# Walking two helices across an IalB-family protein

The target is an invasion associated locus B family protein from the bacterium Dongia, and the chain used here may be only one domain of it. The binder is a 65-residue minibinder. The structures and the binding effects described below are all computed, and no experiment has yet tested them.

Target sequence: MRLDCLTLAGRLLLPFALMAATLSPALAADTPKSLGAFKKWQAMTAEADGNRSCYAMSQPTDRQGNVKNRGKSAALVTHFPEIGALDQVSIVLGFEPQAKSPVIVKIGGFTFKFTEVADDRAWVKSRADDKALVQAMRKSNQMVVTATTSKGLKVQDTYDLSGFTKAYQTMSKACTS

Starting binder sequence: MDLDFDADGDFEENYRRGRAYLWREAKKAYPEDFAAADQDNPSNNPLPELRVVILFIRLYKEKRR

A model of the two together, with the target as the first chain:
């Protein structure tokens, strides 16, 4: 118990072992990287925890609807190669849409209903519809998104599809090689 | 509540069926990755979706144990 307790150097070895045992891995996420801009569209890539995505994205060239404090809106086409999920089309509205009103997307005379909704994001249900959307986007000049707010206001976003095909091909090559 | 797996089904199609559910669950599990800044910058949008993919892979492995 006296100063002879200084001979307890073996007791100090326990802190060293505990220090070694406290190492924990941290979750990592990378900032998205640009693969290029193609008129109205950007090609991008991102990675987290050994899972990557490649995507083409744009913002509307026209936003109609008087929504106060509306967030940013976007359209994206994304590949997730690690799970084989290609051509995922996402609409970001910048507001939470009314629960029972579908988000409607019109391209080249085709109409798509986006019924899968969480927060301000909407998706179609099937791989077939995602693929049909991408094919229509490659063949058309414009995409029109309509939705209704929780207060019943109608919103319309117009996307210019100029540069979509080149952005799509650029990001697709990045996820297939 | 549960992810709607088709035990004989396509892995990718099970992901697509569950996207809205997986988004909500990933937001609970990784709240910092779903911060308002990501929603205010559309170029960062796929980062939360990468968390959705990571969660799907984990749940799929757990279901098949």
């Amino acid at each position: 118990m006296r100063l002879d307790c200084l001979t307890l150097a073996g007791r100090l070895l326990l802190p060293f072992a505990l220090m070694a045992a406290t190492l924990s891995p941290a979750l990592a996420a990378d900032t998205p990287k640009s693969l290029g801009a193609f008129k109205k569209w950007q090609a991008m890539t991102a990675e987290a925890d050994g899972n990557r995505s490649c995507y083409a994205m744009s913002q509307p060239t026209d936003r109609q609807g008087n929504v106060k404090n509306r967030g940013k809106s976007a359209a994206l086409v994304t590949h997730f190669p690690e799970i084989g999920a290609l051509d995922q089309v996402s609409i970001v509205l910048g507001f939470e849409p009314q629960a029972k009103s579908p988000v409607i997307v019109k391209i080249g005379g085709f109409t798509f209903k986006f019924t899968e909704v969480a927060d301000d994001r909407a998706w179609v249900k099937s791989r077939a519809d995602d693929k049909a959307l991408v094919q229509a986007m490659r063949k058309s000049n414009q995409m029109v998104v309509t939705a209704t707010t929780s207060k019943g206001l109608k919103v319309q976003d117009t996307y210019d599809l100029s540069g979509f095909t080149k952005a799509y091909q650029t990001m697709s090559k990045a996820c297939t090689s | 509540m549960d992810l709607d797996f088709d035990a004989d089904g396509d892995f990718e199609e099970n992901y697509r069926r569950g996207r809205a559910y997986l988004w909500r669950e990933a937001k609970k599990a990784y709240p910092e990755d779903f911060a308002a800044a990501d929603q205010d910058n559309p170029s960062n949008n796929p980062l939360p979706e990468l968390r959705v993919v990571i969660l799907f892979i984990r749940l799929y492995k757990e279901k098949r144990r």

The site on the target is mixed. One side is polar and charged: Gln88, Lys125, Ser126, Arg127 and Asp130, with Ile83, Gly84 and Ala85 beside them. The other side is strand surface, where Ala48, Asn51, Tyr55, Met57 and Phe80 offer both greasy and polar patches.

The binder covers it with two helices. From helix 1, Glu12 and Arg16 reach target Arg127 and Asp130, Tyr15 and Arg19 meet Gln88, and Trp23 lies against Ala118, Arg121 and Trp123. From helix 3, Leu50 sits over Ala48, Asn51 and Phe80, while Glu49 bonds to Ser90. Each mutant is compared with the baseline, meaning the best design so far.

## F11D + R16F + L47E

The F11D + R16F + L47E mutant is predicted to bind more weakly, so the baseline stays as it is. In helix 1, Phe11 packs against target Ile83, and Asp11 loses that contact, as expected when a charge replaces a greasy ring. Arg16 bonds to the backbone of Leu86 and forms a salt bridge with Asp130; Phe16 keeps neither. Glu47, in helix 3, only grazes Tyr55 and Leu76. The three effects cannot be separated.

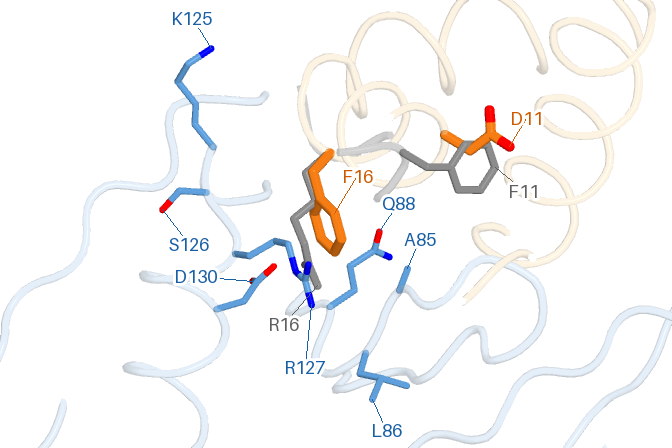
Close-up of R16F and F11D, with the old side chains in gray, the new ones in orange and target residues, including Leu86, Arg127 and Asp130, in blue. Here and below, any dashes link polar atoms that lie close in one sampled model; some don't hold up in repeat predictions, and the text doesn't count them.

## E13Q + Y30L + N45S + L50Y

For E13Q + Y30L + N45S + L50Y, predicted affinity is lower, and the baseline is kept. Tyr50 still covers Ala48, Asn51, Arg52, Ser53 and Phe80, and adds hydrogen bonds to the backbone of Asn51 and Arg52. Gln13 just brushes Arg127, while positions 30 and 45 touch nothing before or after. Binder Glu49 does lose its packing on Phe80, but overall the contacts do not clearly explain the result.

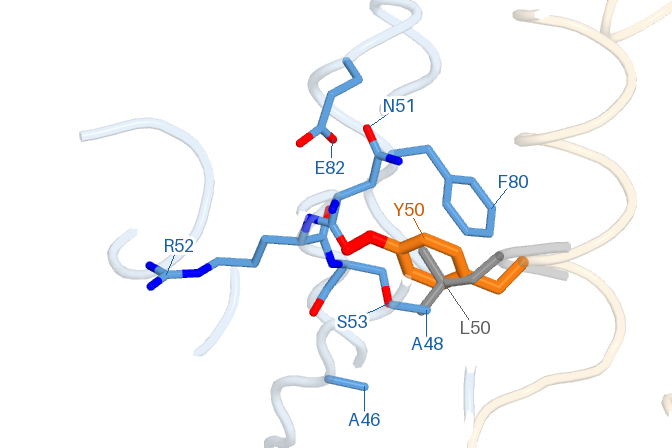
Close-up of L50Y beside target residues Ala48, Asn51, Arg52, Ser53 and Phe80.

## F11V + P42A + I57V

With F11V + P42A + I57V, predicted binding is essentially unchanged, and none of the three substitutions is carried forward. The smaller Val11 and Val57 only skim Ile83, where Phe11 and Ile57 pack firmly. Ala42, at the start of helix 3, loses Pro42's contact with Ala74. New packing by binder Asn44 on Met57 and Asn45 on Pro32 may offset these losses.

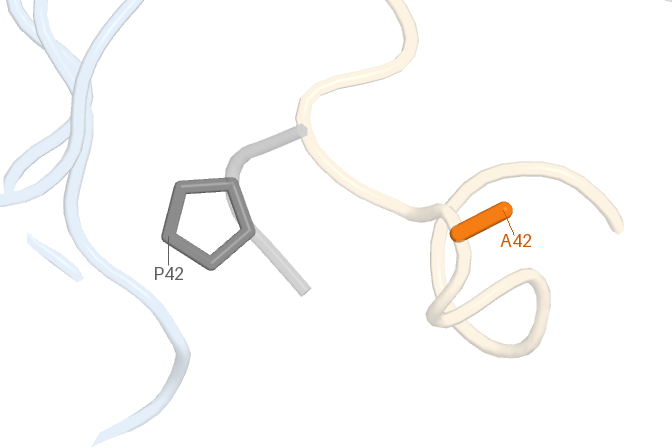
Close-up of P42A, with the old binder laid onto the new pose and no target residue close enough to be drawn.

## E12M

The E12M mutant is expected to be a weaker binder, and the baseline stands. Glu12 in helix 1 packs on Gly84 and Ala85 and forms a salt bridge with Arg127. Met12 keeps the packing and adds Ile83, but gives up the salt bridge. A likely reason for the loss is that a greasy side chain suits the surroundings of a charged arginine poorly.

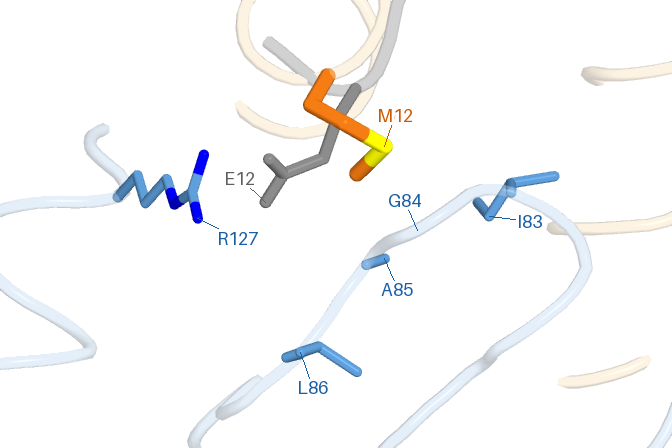
Close-up of E12M beside target residues Ile83, Gly84, Ala85 and Arg127.

## E12G

E12G leaves predicted affinity about where it was, and Glu12 is retained. Glycine has no side chain, so both the packing and the salt bridge with Arg127 vanish; what remains is a backbone-to-backbone hydrogen bond with Ile83. The salt bridge therefore seems to contribute little on balance, perhaps because both charges must shed water to form it.

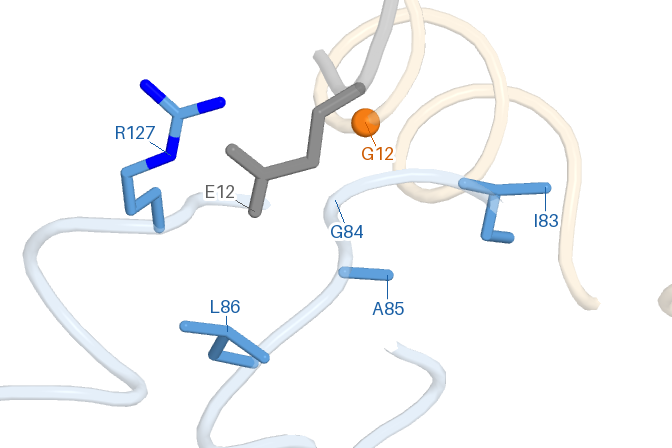
Close-up of E12G beside target residues Ile83, Gly84, Ala85 and Arg127.

## E12Q + Q39R + S43H

The E12Q + Q39R + S43H mutant is predicted to bind about as tightly as the baseline, which remains in place. Gln12 stays polar, packing on Gly84, Ala85 and Arg127 and bonding to the backbone of Gly84. Arg39, in the loop before helix 3, loses a glancing touch on Lys72, a residue of like charge. His43 gives up the backbone hydrogen bond that Ser43 makes to Tyr55. Gains and losses appear to balance.

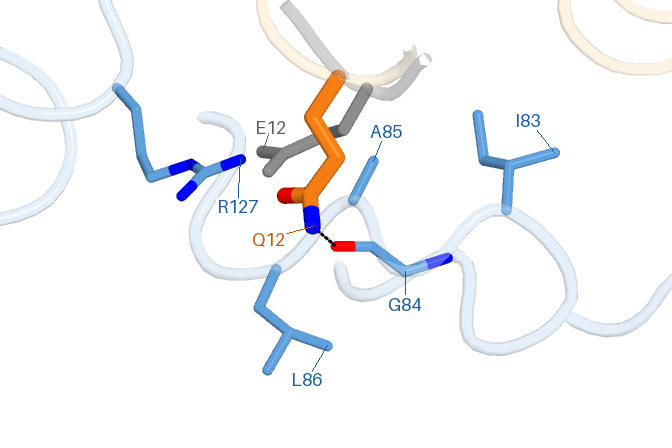
Close-up of E12Q beside target residues Ile83, Gly84, Ala85 and Arg127.

## E12H + W23D + D40W

E12H + W23D + D40W is predicted to bind more weakly, and the baseline is unaltered. His12 holds on to Gly84, Ala85 and Arg127, with a hydrogen bond to the arginine. Trp23, further along helix 1, packs on Ala118, Arg121 and Trp123 and bonds to Asp119; Asp23 swaps much of this for a salt bridge with Arg121. Binder Arg19 also loses its salt bridge with Asp130. Losing the broad aromatic surface of Trp23 may matter, though the substitutions were not tested apart.

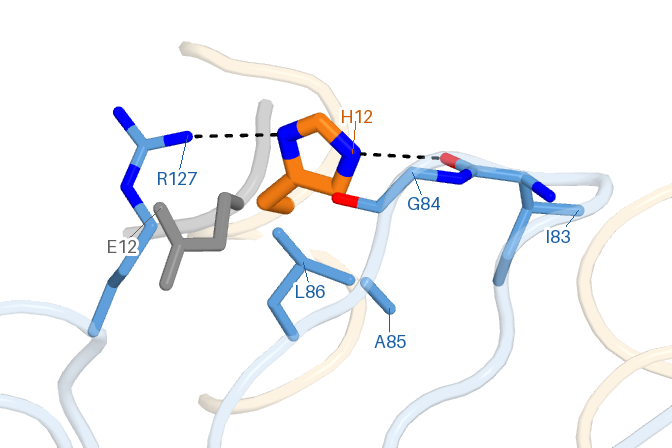
Close-up of E12H beside target residues Gly84, Ala85, Leu86 and Arg127.

## E12I

For the E12I mutant, predicted binding is reduced, so Glu12 stays. Ile12 still packs on Gly84 and Ala85 but makes no contact with Arg127. As with methionine, the probable problem is a nonpolar side chain in a polar, charged neighborhood.

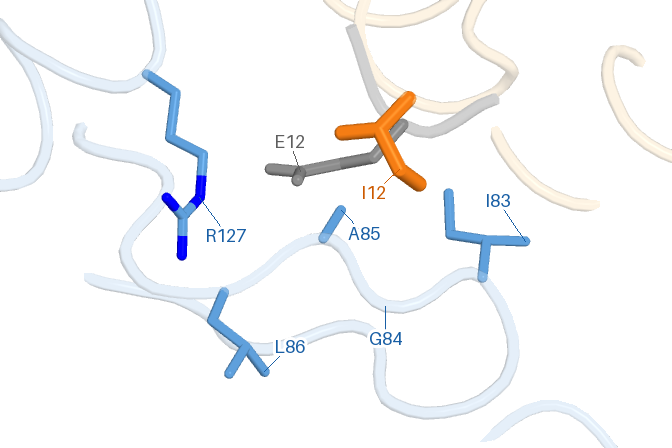
Close-up of E12I beside target residues Ile83, Gly84, Ala85 and Arg127.

## R16L

R16L gives a mutant with lower predicted affinity, and Arg16 is kept. Leu16 retains only packing on Arg127, losing both the hydrogen bond to the backbone of Leu86 and the salt bridge with Asp130. Leucine escapes the like-charge proximity to Arg127, but it has no polar group with which to replace the lost bonds.

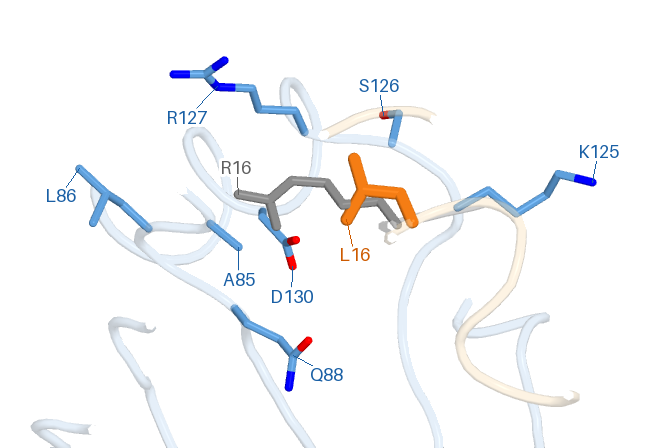
Close-up of R16L beside target residues Leu86, Ser126, Arg127 and Asp130.

## E12D + L50Q + I54M

The E12D + L50Q + I54M mutant shows no real change in predicted binding, and the baseline carries on. Asp12 preserves the charge, the packing and the salt bridge with Arg127. Gln50 covers less surface than Leu50, keeping Ala48 and Asn51, but bonds to Ser53 and to the backbone of Asn51. Met54 packs only on Asp49, where Ile54 also reaches Ala48 and Asn51. The new polar bonds may make up for the lost packing.

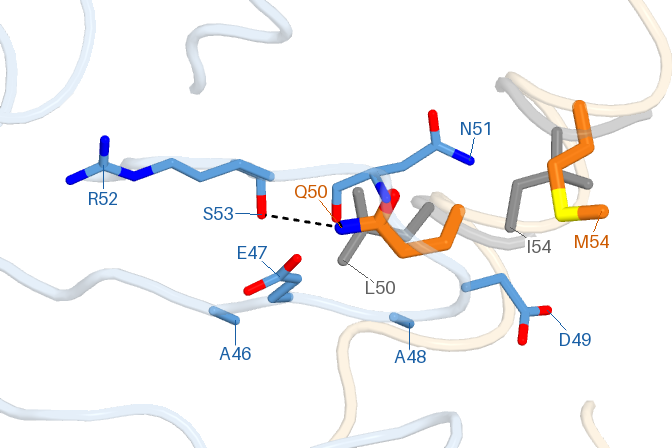
Close-up of L50Q and I54M beside target residues Ala48, Asp49, Asn51 and Ser53.

## R16Y

The R16Y mutant is predicted to bind more tightly, and Tyr16 joins the baseline. Tyr16 packs on Ala85, Ser126, Arg127 and Asp130 and keeps a hydrogen bond to the backbone of Leu86. The salt bridge with Asp130 goes, but so does the like charge near Arg127. Tyrosine probably suits this spot because it pairs a broad aromatic face with a polar hydroxyl. As this is a single substitution, the predicted gain belongs to it.

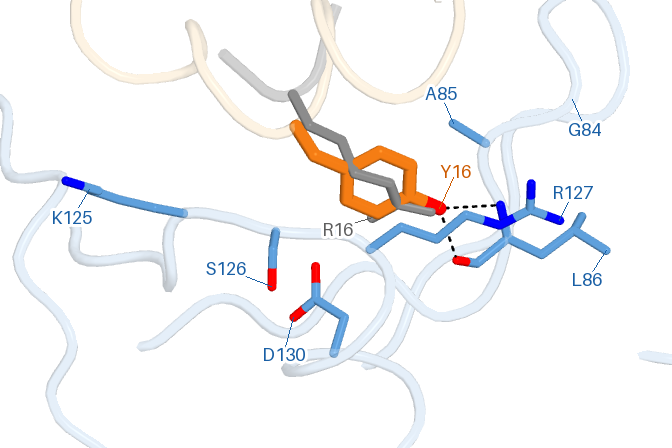
Close-up of R16Y beside target residues Ala85, Leu86, Ser126, Arg127 and Asp130.

## Y15A + R19Y + L50I

Y15A + R19Y + L50I is expected to be a far weaker binder, and the baseline is untouched. Ala15 loses everything Tyr15 provides: packing on Ile83, Ala85 and Gln88, and a hydrogen bond to Gln88. Tyr19 still packs on Gln88 and Trp123 but lacks the charge for a salt bridge with Asp130. Ile50 drops Ala48, Asn51 and Phe80. Lost size and lost charge together plausibly explain the large drop, without showing which counts most.

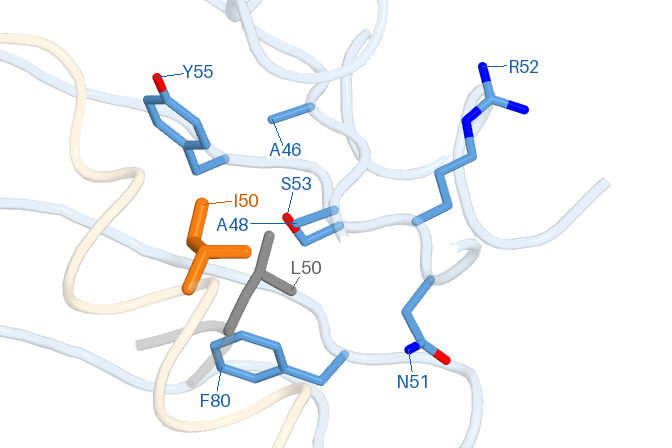
Close-up of L50I beside target residues Ala48, Asn51, Ser53 and Phe80.

## Q39S + L50M + V53I + I54L

With Q39S + L50M + V53I + I54L, predicted affinity is higher, and all four substitutions enter the baseline. The modelled pose shifts. Met50 packs on Leu27, Ala48, Asn51 and Phe80; Ile53 holds Phe80 and Ile83; Leu54 moves from Asn51 to Ile83. Residue 39 gains a backbone-to-backbone hydrogen bond with Lys72. In helix 1, Tyr16 and Arg19 now bond to Gln88, while Phe11 leaves Ile83. Better greasy packing by helix 3 is a reasonable guess, but the credit is shared.

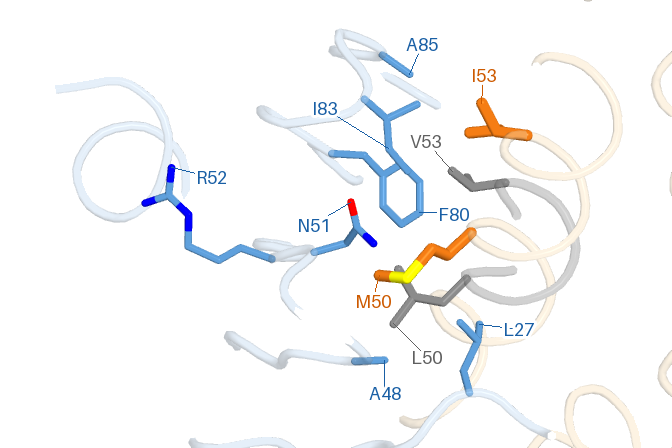
Close-up of L50M and V53I beside target residues Leu27, Ala48, Asn51, Phe80 and Ile83.

## F5L + S43E + P48V

The F5L + S43E + P48V mutant is predicted to be a stronger binder, and the baseline takes up all three changes. Leu5, near the binder's start, barely meets Gly84. Glu43 makes the same contacts as Ser43, a backbone hydrogen bond to Tyr55 and packing on Met57, and Val48 faces no target residue. Binder Arg51 gains a salt bridge with Asp49, yet contacts from Tyr30 and Asp33 disappear. The contacts leave the improvement largely unexplained.

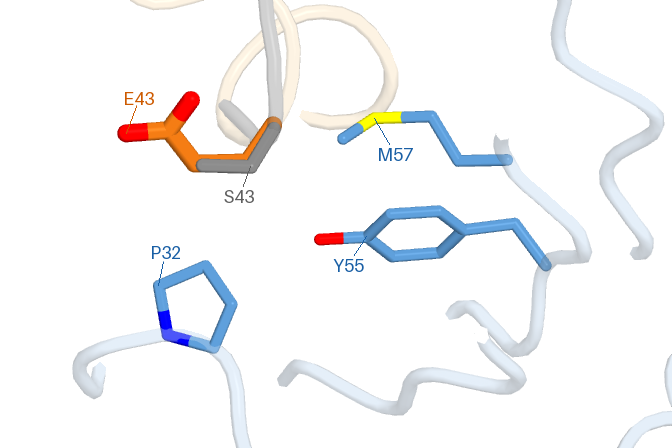
Close-up of S43E beside target residues Pro32, Tyr55 and Met57.

## R24W + S39N + E49S

R24W + S39N + E49S is predicted to bind far more weakly, and the baseline keeps its residues. Ser49 loses all that Glu49 offers: packing on Phe80 and hydrogen bonds to Ser90 and Trp123. Asn39 loses the backbone pairing with Lys72, while Trp24 packs on Ala118 and Asp119. The pose shifts as well. Serine is probably too short to replace Glu49, but the other substitutions may share the blame.

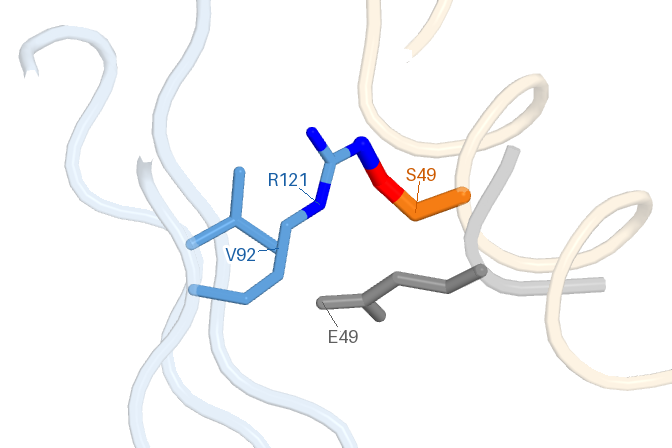
Close-up of E49S, with the old binder laid onto the new pose, beside target residues Val92 and Arg121.

## Y16D

For Y16D, predicted binding is greatly reduced, and Tyr16 remains. Asp16 merely grazes Lys125, Ser126 and Arg127 and loses the hydrogen bond to Gln88. Arg19 also drops its bonds to Gln88 and to the backbone of Val124. A negative charge near Lys125 and Arg127 might look attractive, but it evidently does not compensate in the model for the lost aromatic bulk.

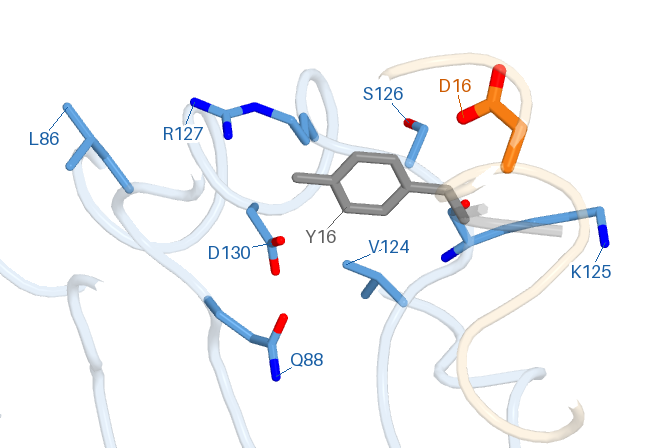
Close-up of Y16D beside target residues Gln88, Lys125, Ser126, Arg127 and Asp130.

## The best design overall

The best predicted design carries F5L + R16Y + Q39S + S43E + P48V + L50M + V53I + I54L, and its predicted affinity is far higher than that of the starting binder.

Final binder sequence: MDLDLDADGDFEENYYRGRAYLWREAKKAYPEDFAAADSDNPENNPLVEMRVILLFIRLYKEKRR

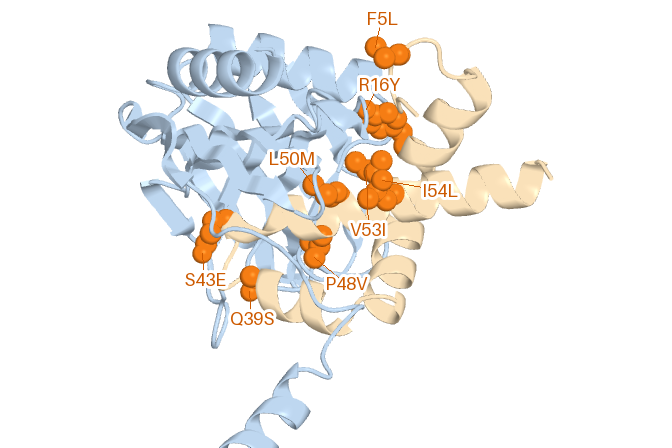
The whole final complex, with the target in pale blue, the binder in pale orange and the side chains that differ from the start shown as orange spheres.

## What this target wants from a binder

The clearest lesson is at position 16, facing Gln88 and Lys125 to Arg127. The predictions favor tyrosine, an aromatic side chain that can also hydrogen bond. Arginine is second best, leucine is weaker and aspartate far weaker; phenylalanine appears only in a weaker combination.

Position 12, beside Arg127, tolerates glutamate or glycine equally, and glutamine and aspartate appear in combinations that change nothing. Methionine and isoleucine each weaken predicted binding alone. The advice is to avoid greasy side chains here, not to insist on a salt bridge.

Elsewhere on helix 1, Tyr15, Arg19 and Trp23 supply aromatic surface, hydrogen bonds and a salt bridge with Asp130. Replacing them coincides with weaker predictions, but only in combinations, so keeping them is prudent rather than proven.

On helix 3, position 50 appears to want a flexible, nonpolar side chain over Ala48, Asn51 and Phe80. Methionine arrives with an improvement, isoleucine with a large loss, tyrosine with a loss and glutamine with no change, though never alone. Ile53 and Leu54 add greasy contact with Phe80 and Ile83. Glu49 looks worth keeping for its bonds to Ser90 and Trp123, with the same caution.